Designing a nanobody against a DUF4326 domain protein

The target is a DUF4326 domain-containing protein from Mycobacteriaceae, and the sequence used may be a single domain of it.

Target sequence: MPERIQRKRTKGWKTPMCSCGCGTPARYVGRPGKWGNPFQVIETTPGHWSVIDENDVDYTEPPGGWTNKQRAMWKATGLYHNELVQWSEKHMMLPELRGHDLVCWCPLDSPCHADVLLHHANWDDAHA

Starting nanobody, 112 residues: EVQLVESGGGLVQAGGSLRLSCVASGIRIYFLMLAWYRQPPGNERDWVATIFRNPTDYADSVKGRFTVSRDNAKNTLYLQMNSLEPEDTATYYCWDYFSMIWGQGTLVTVSS

The two are predicted to dock like this:
């Protein structure tokens, strides 16, 4: 089963080889690449998080922001899903991710757009 | 087709515990963003908890008392409910965000 892997900032950390046996490293799907999540979680005031896109459009629902960062991360993940399902050419691009482990910065116990990509890239295996 | 079937509801006294199950078919739950919702008698469905692979989130009213989990080998989503209160009385549904499919629901009644 392909997995999400958290990229670390620690000195010496290296992207692991993809567990599929393809002979290449796991695929980075964060920003600034084409698979990156344009819906960013930003601490706009101390202890309060907002979700803002690349065009500074604000998707934050509670006034002043969420006090729980995880709630903002869930929102950003859902927005990514909604954009991805509207992508008319997604079937042409998603095969490059099928069966591969995906790398992003998000902690493994936090929601991440990489898990949305895992679902959509492996659709046939999930429904087989 | 994707189908979700809940079970494990029943009558329980306040302070008690109950575990609900949601068995999925037609898709592997490993890839799903799944949630529990509940509908109290005469009210609308309220969100309870969500799980997407490993991360979980909970409504404030149940946090610390309820735990969502899954067993990929059994293709089953669970809701462990502890320290039940009469306000937890509802029909509980599982929901798949990606297929937009509800289960049929399972009734939980918490008596005082």
């Amino acid at each position: 089963m392909p997995e999400r892997i958290q990229r670390k900032r620690t000195k010496g950390w290296k992207t692991p080889m993809c567990s599929c046996g393809c002979g290449t490293p796991a695929r980075y799907v964060g920003r600034p690449g084409k698979w990156g999540n344009p819906f960013q979680v930003i601490e706009t005031t101390p202890g309060h998080w907002s979700v803002i896109d690349e065009n500074d459009v604000d998707y934050t629902e509670p006034p002043g922001g969420w006090t729980n960062k995880q709630r903002a991360m869930w929102k950003a993940t859902g927005l990514y899903h909604n954009e991805l399902v509207q992508w008319s050419e997604k079937h042409m691009m998603l095969p490059e991710l099928r069966g591969h482990d995906l790398v992003c910065w998000c902690p493994l116990d936090s929601p991440c757009h990489a898990d949305v990509l895992l679902h959509h890239a492996n659709w046939d295996d999930a429904h087989a | 087709e994707v189908q979700l079937v809940e079970s494990g509801g029943g009558l329980v006294q306040a302070g008690g515990s109950l575990r609900l199950s949601c068995v999925a078919s037609g898709i592997r739950i490993y890839f799903l963003m799944l949630a529990w919702y509940r509908q109290p008698p005469g009210n609308e469905r309220d969100w309870v908890a969500t799980i997407f692979r490993n991360p979980t989130d909970y409504a404030d009213s149940v946090k610390g008392r309820f735990t969502v989990s899954r067993d990929n080998a059994k293709n089953t989503l669970y809701l462990q409910m502890n320290s039940l209160e009469p306000e937890d009385t509802a029909t509980y549904y599982c929901w798949d965000y990606f297929s937009m499919i509800w289960g049929q629901g399972t009734l939980v009644t918490v008596s005082s």

Numbering runs sequentially along each chain, without an antibody scheme. The site includes the target's N-terminus (Met1 to Arg4), helical residues between Arg71 and His81, a loop from Leu108 to Pro111, and helical residues between Asp115 and His127. Every structure and outcome here is computed, and none has been measured. Each variant is built from and compared with the reference, meaning the best design so far.

1. What happens when the binder's CDR2 residue Pro55 changes to Leu? Result: The variant comes out behind in the prediction. Pro55 rests against the target's Asp109, Ser110 and Pro111, whereas the Leu variant cannot be placed reliably. A longer side chain may fit poorly beside this loop.

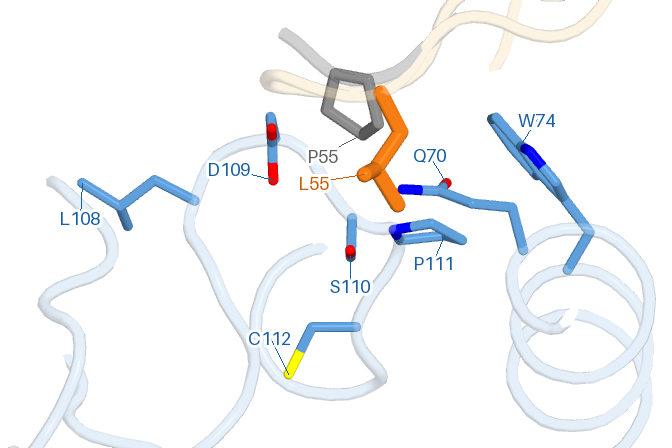
Pro55 to Leu, overlaid on the earlier pose near the target's Trp74 and Leu108 to Cys112, with the old side chain gray, the new one orange and target residues blue. Only one of the repeated predictions is pictured each time, with dashes for its possible hydrogen bonds; only those that persist from model to model count as bonds in the text.

2. How does the binder fare with Asp57 to Val, also in CDR2? Result: Predicted affinity decreases. Asp57 touches the target's Trp74 and forms a salt bridge with Arg71. Val cannot pair with that charge, which may explain the loss, though the variant's pose is too uncertain to tell.

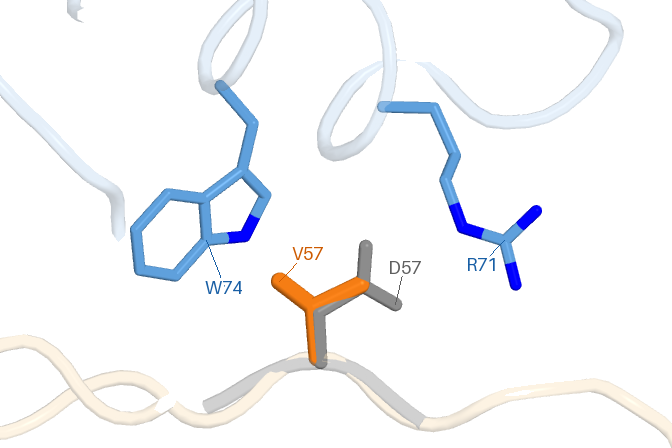
Asp57 to Val, overlaid on the earlier pose beside the target's Arg71 and Trp74.

3. What does Met33 to Trp do in CDR1? Result: Predicted affinity increases greatly, and this variant becomes the reference. Met33 reaches only the target's Trp74, while Trp also covers Thr77 and Gly78. Glycine has no side chain, so it probably leaves room for a broad ring to lie against the helix. The binder's Phe98 also gains contact with the target's Val116 and His120, although Phe31 stops leaning on His119.

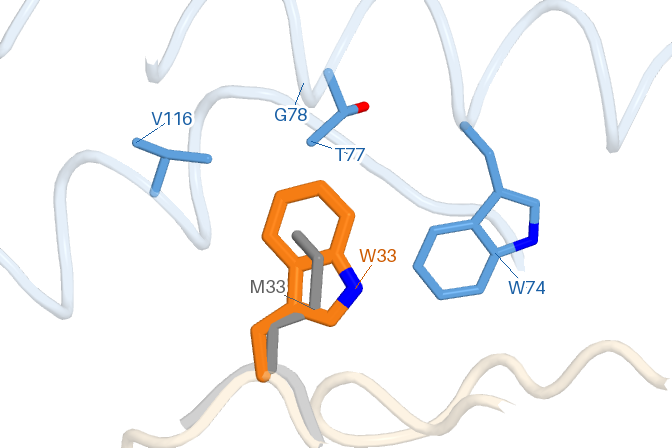
Met33 to Trp with the target's Trp74, Thr77, Gly78 and Val116.

4. What follows from combining Phe31 to Tyr in CDR1 with Phe52 to Leu in CDR2? Result: The pair is superior by the score, and both are carried forward. Tyr31 adds a hydrogen bond to the target's Asp125 and rests against His119. Leu52 keeps Trp74 and Asp115 but gives up Val116. The binder's Arg28 also forms a salt bridge with Asp125. The added polar contacts may help, but neither substitution is tested alone.

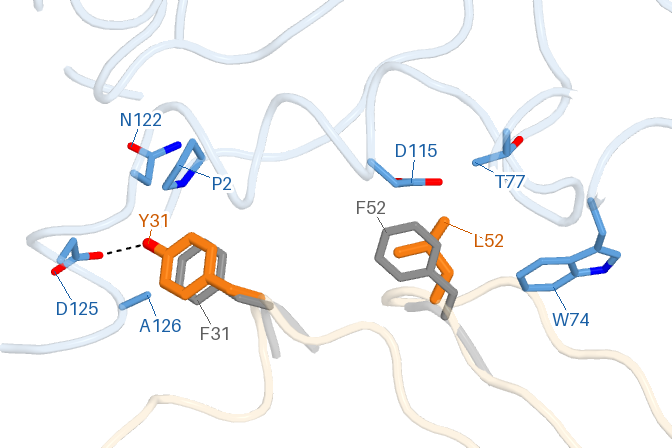
Phe31 to Tyr and Phe52 to Leu, with target residues including Trp74, Asp115, Asn122 and Asp125.

5. How does Tyr30 to Arg affect CDR1? Result: The variant falls far behind in the prediction. Both side chains touch the target's Met1, but Arg loses Tyr's hydrogen bond to the Pro2 backbone and finds no charged partner here. That may contribute, although new bonds elsewhere, including a salt bridge from the binder's Arg53 to Glu3, leave the size of the drop unexplained.

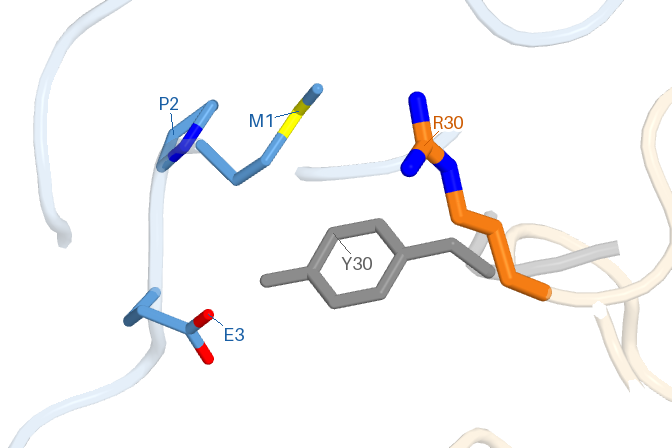
Tyr30 to Arg beside the target's Met1, Pro2 and Glu3.

6. What is the effect of Phe98 to Gln in CDR3? Result: Predicted affinity decreases sharply. Phe98 lies among the target's His81, Val116, His119 and His120, and Gln retains only His119. A flexible polar side chain seems a poor replacement for a ring that covers both valine and histidine surfaces.

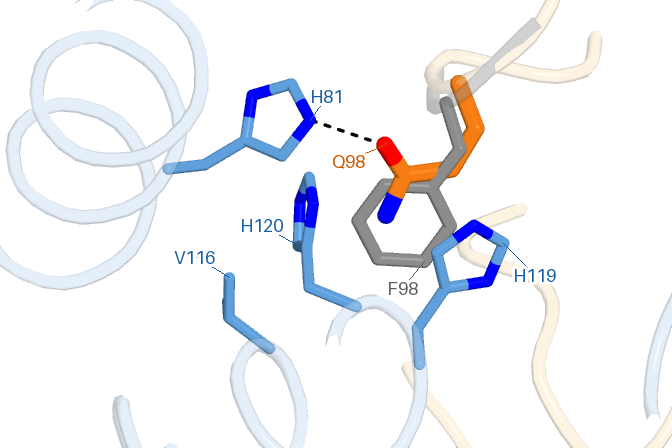
Phe98 to Gln with the target's His81, Val116, His119 and His120.

7. Where do Ile27 to Gln and Leu52 to Val together leave the binder? Result: It is far inferior by the score. In CDR1, Gln27 trades the target's Ala126 and His127 for Trp123. The binder's Arg28 and Tyr31 lose their bonds to Asp125, and Arg28 loses its backbone bond to Ala126. Val52 keeps the same partners as Leu, so a disturbed CDR1 is the likelier cause, though the two effects are not separated.

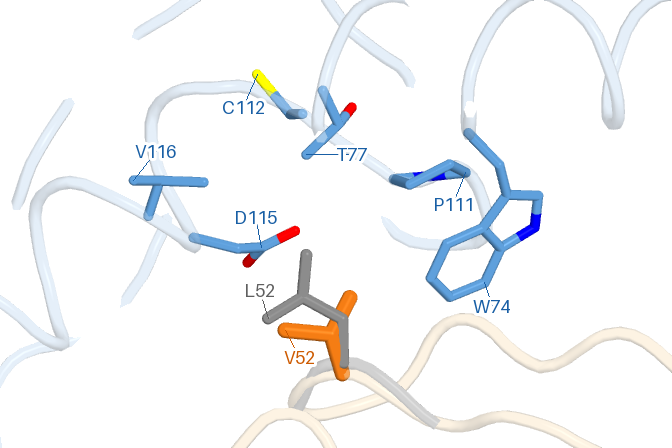
Leu52 to Val, with target residues including Trp74, Thr77, Asp115 and Val116.

8. What if Trp33 and Phe98 both change to Gln? Result: The prediction puts this variant far behind, with no dependable pose. The two rings cover the target surface from Trp74 to His81 and across to Val116 and His119, and both give way to smaller polar groups. Gln98 is already costly alone, so the share due to Gln33 is unknown.

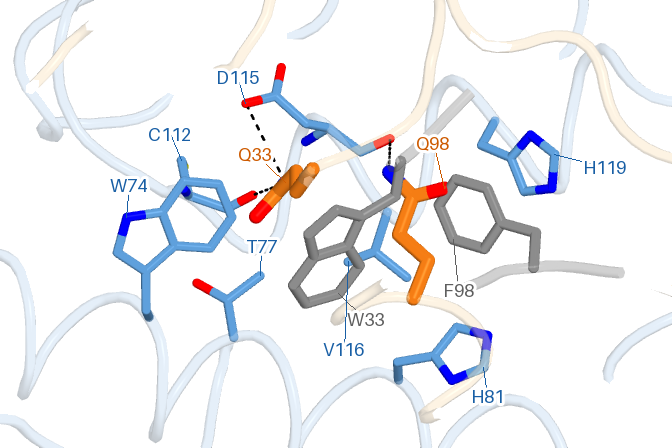
Trp33 to Gln and Phe98 to Gln, with target residues including Trp74, His81, Val116 and His119.

9. How does Asp57 to Val fare alongside Tyr97 to Trp in CDR3? Result: Predicted affinity decreases. Tyr97 only grazes the target's His81, whereas Trp97 spreads over Trp74, Thr77, Gly78, His81 and Val116. The binder's Trp33 shifts from Gly78 toward Pro111 and Asp115, suggesting that the rings compete for one surface. Val57 loses the Arg71 salt bridge and is unfavorable alone, so Trp97 cannot be judged separately.

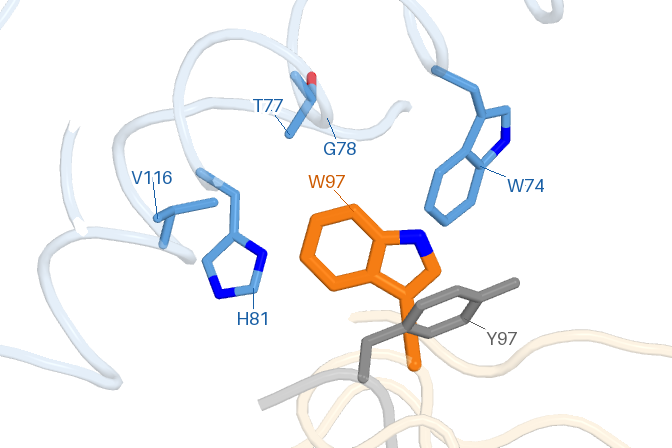
Tyr97 to Trp with the target's Trp74, Thr77, Gly78, His81 and Val116.

10. What comes of pairing Arg28 to Ser with Tyr30 to Arg? Result: The pair is inferior by the score. Ser28 keeps the backbone hydrogen bond to the target's Ala126 but loses the Asp125 salt bridge, and the binder's Tyr31 also lets go of Asp125. Arg30 now pairs with the target's Glu3, which may be why the setback is smaller than with Arg30 alone.

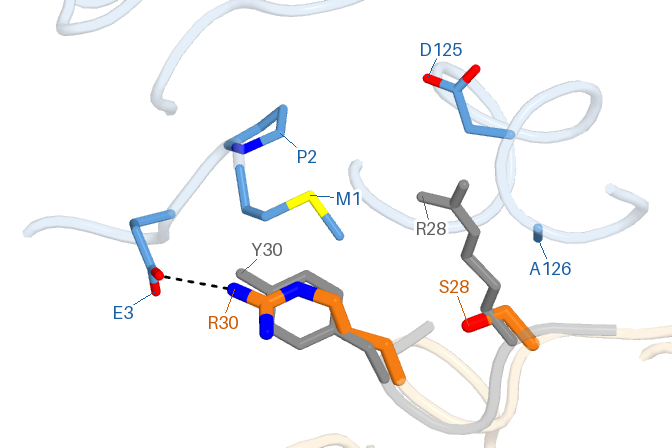
Arg28 to Ser and Tyr30 to Arg with the target's Met1, Pro2, Glu3, Asp125 and Ala126.

11. And what of Tyr30 to Arg together with Pro55 to Ala? Result: This variant comes out ahead in the prediction and becomes the reference. The binder's Arg30 and Arg53 both form salt bridges with the target's Glu3, and Tyr31 takes over the hydrogen bond to the Pro2 backbone, losing its backbone bond to His119. Ala55 stays against Trp74, Ser110 and Pro111 but leaves Asp109. Since Arg30 alone does badly, Ala55 makes the difference in this background, perhaps by letting the binder settle differently. Its effect without Arg30 is untested.

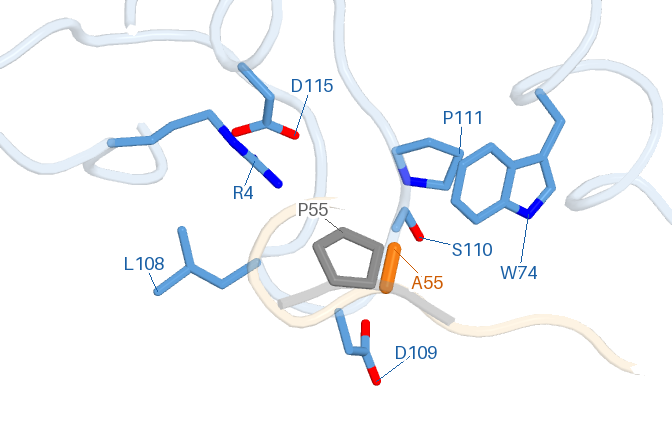
Pro55 to Ala, with target residues including Trp74, Asp109, Ser110 and Pro111.

12. What do Arg28 to Ser and, in CDR2, Asn54 to Arg do together? Result: Predicted affinity is essentially unchanged, and the reference stays. Ser28 drops a hydrogen bond to the target's Asp125 backbone but preserves the main-chain bond to Ala126. Arg54 leans on Leu108, which Asn only brushes, while the binder's Arg30 loses its Glu3 bridge. These changes may be minor or may cancel.

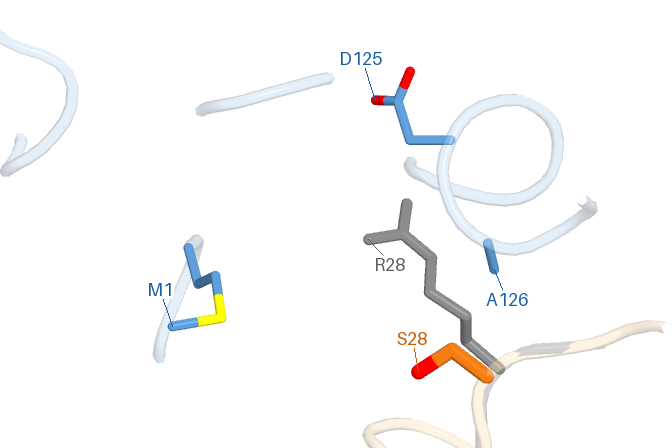
Arg28 to Ser near the target's Met1, Asp125 and Ala126.

13. How does the binder respond to Tyr31 to Glu with Phe98 to Arg? Result: It lands far behind in the prediction, and its position on the target becomes uncertain. Tyr31 sits against the target's Pro2, Leu118 and His119, and Phe98 against His81, Val116 and His119. Charged groups are probably costly to bury on these partly nonpolar surfaces, but either substitution could be responsible.

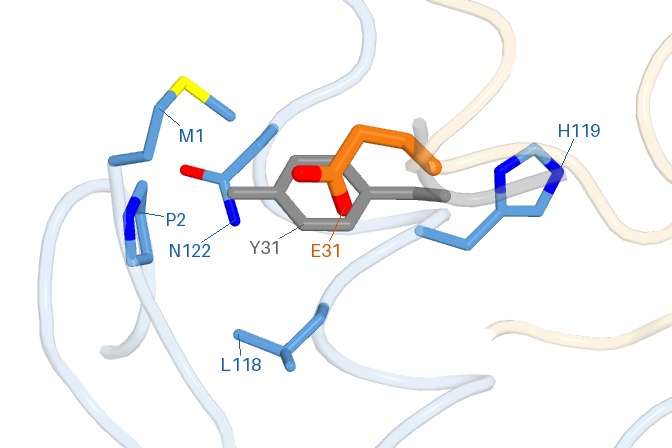
Tyr31 to Glu with the target's Met1, Pro2, Leu118, His119 and Asn122.

14. What happens with Phe98 to Leu? Result: Predicted affinity decreases. Leu keeps the target's His81 and His119 but no longer reaches Val116. The loss is milder than with Gln in an earlier reference, suggesting that nonpolar character helps here and that the larger, flat ring fits better still.

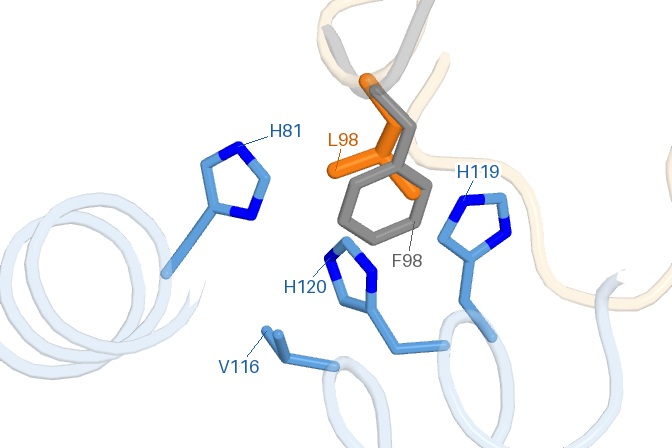
Phe98 to Leu among the target's His81, Val116, His119 and His120.

15. How does Ala55 to Arg compare with the reference? Result: It is much inferior by the score. Arg55 gains a salt bridge with the target's Asp115 and hydrogen bonds to the Leu108 and Ser110 backbones, but comes close to the positive Arg4. Meanwhile, the binder's Arg30 loses Glu3 and Tyr31 loses Pro2. Repulsion and the displacement of CDR1 appear to outweigh the new bonds.

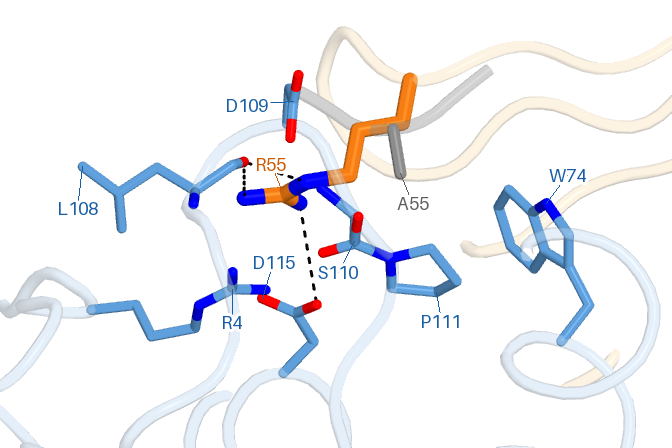
Ala55 to Arg with the target's Arg4, Trp74, Leu108 to Pro111 and Asp115.

16. What does Tyr58 to Arg do in CDR2? Result: The two designs are about level in the prediction, so Tyr stays. Either residue bonds to the target's Arg71 through its own backbone, which probably explains why the side chain matters little.

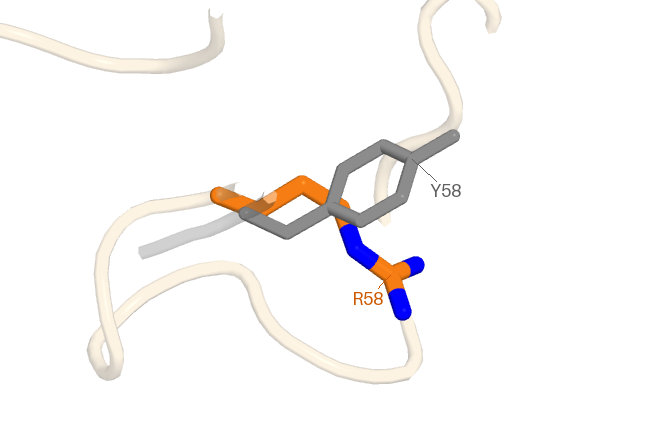
Tyr58 to Arg, with no target residue near enough to be drawn.

17. What is the outcome of Gly26 to Val in CDR1 with Ala55 to Asp? Result: Predicted affinity decreases steeply. Val26, like Gly, only skims the target's Ala126 and His127, but the binder's Arg28 loses its backbone bond to Ala126. Asp55 bonds to the Ser110 backbone while sitting near the similarly charged Asp115. Repulsion there and lost glycine flexibility are both plausible causes.

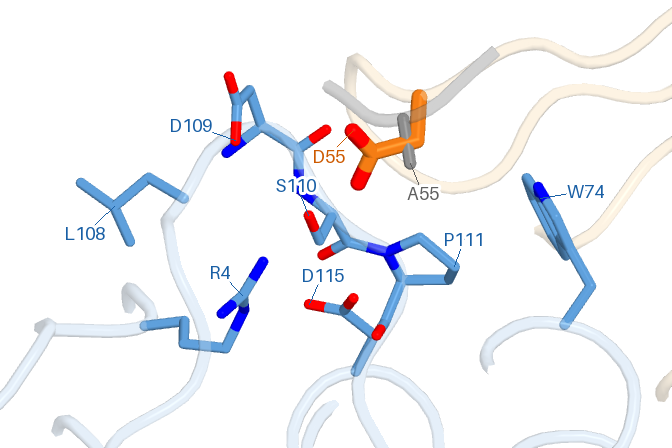
Ala55 to Asp, with target residues including Arg4, Asp109, Ser110 and Asp115.

18. How do Thr50 to Phe and Asn54 to His fare in CDR2? Result: The score is about the same, and neither is kept. Phe50 meets the target's Trp74 as Thr does, and His54 remains at the fringe of Leu108 and Asp109. The binder's Tyr97 gains His81 while Arg30 loses its Glu3 bridge. The larger side chains find no new partners.

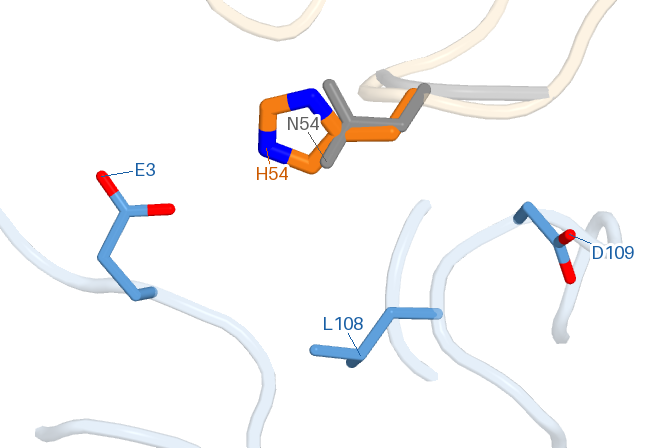
Asn54 to His near the target's Glu3, Leu108 and Asp109.

19. What follows from Arg53 to Asn in CDR2? Result: Predicted affinity holds roughly steady, and the reference stays. Asn53 hydrogen-bonds to the target's Asp115 but gives up Leu118 and the Glu3 salt bridge, and the binder's Arg30 loses Glu3 too. Those bridges therefore seem dispensable, at least with this new bond present.

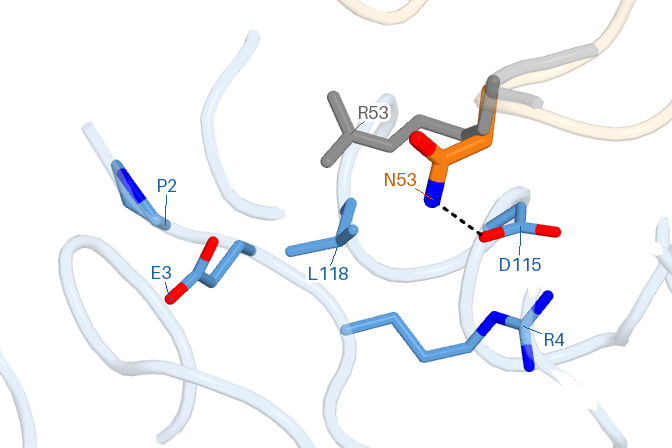
Arg53 to Asn with the target's Pro2, Glu3, Arg4, Asp115 and Leu118.

The best design overall is variant 11, which carries Tyr30 to Arg, Phe31 to Tyr, Met33 to Trp, Phe52 to Leu and Pro55 to Ala. It comes out far ahead of the start in the prediction, with a confidently modelled interface.

Final sequence: EVQLVESGGGLVQAGGSLRLSCVASGIRIRYLWLAWYRQPPGNERDWVATILRNATDYADSVKGRFTVSRDNAKNTLYLQMNSLEPEDTATYYCWDYFSMIWGQGTLVTVSS

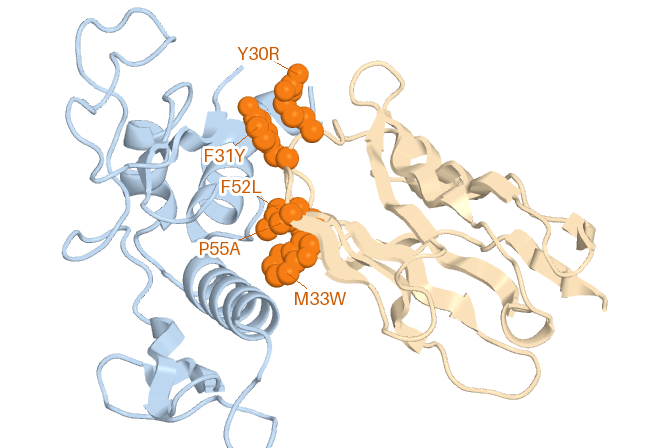
The whole final complex, with the target pale blue, the binder pale orange and the side chains that differ from the start as orange spheres.

The predictions favor aromatic side chains at the center of this interface: Trp at binder position 33 over the target's Trp74, Thr77 and Gly78, and Phe at 98 against His81, Val116 and His119. They also favor Asp57 opposite the target's Arg71. Tyr31 beside Pro2 and His119, Leu52 beside Trp74, and Ile27 beside Ala126 and His127 are worth retaining, though these positions are only tested in pairs.

Position 55 appears to need a small, uncharged side chain against the target's Ser110 and Pro111, and Arg30 is favored only in the company of Ala55. Binder positions 50, 53, 54 and 58 look more tolerant. The predictions argue against bulk or charge at 55, smaller or polar replacements at 98, loss of the acid at 57, and adding bonds in one loop at the expense of CDR1's contacts with the two ends of the target chain.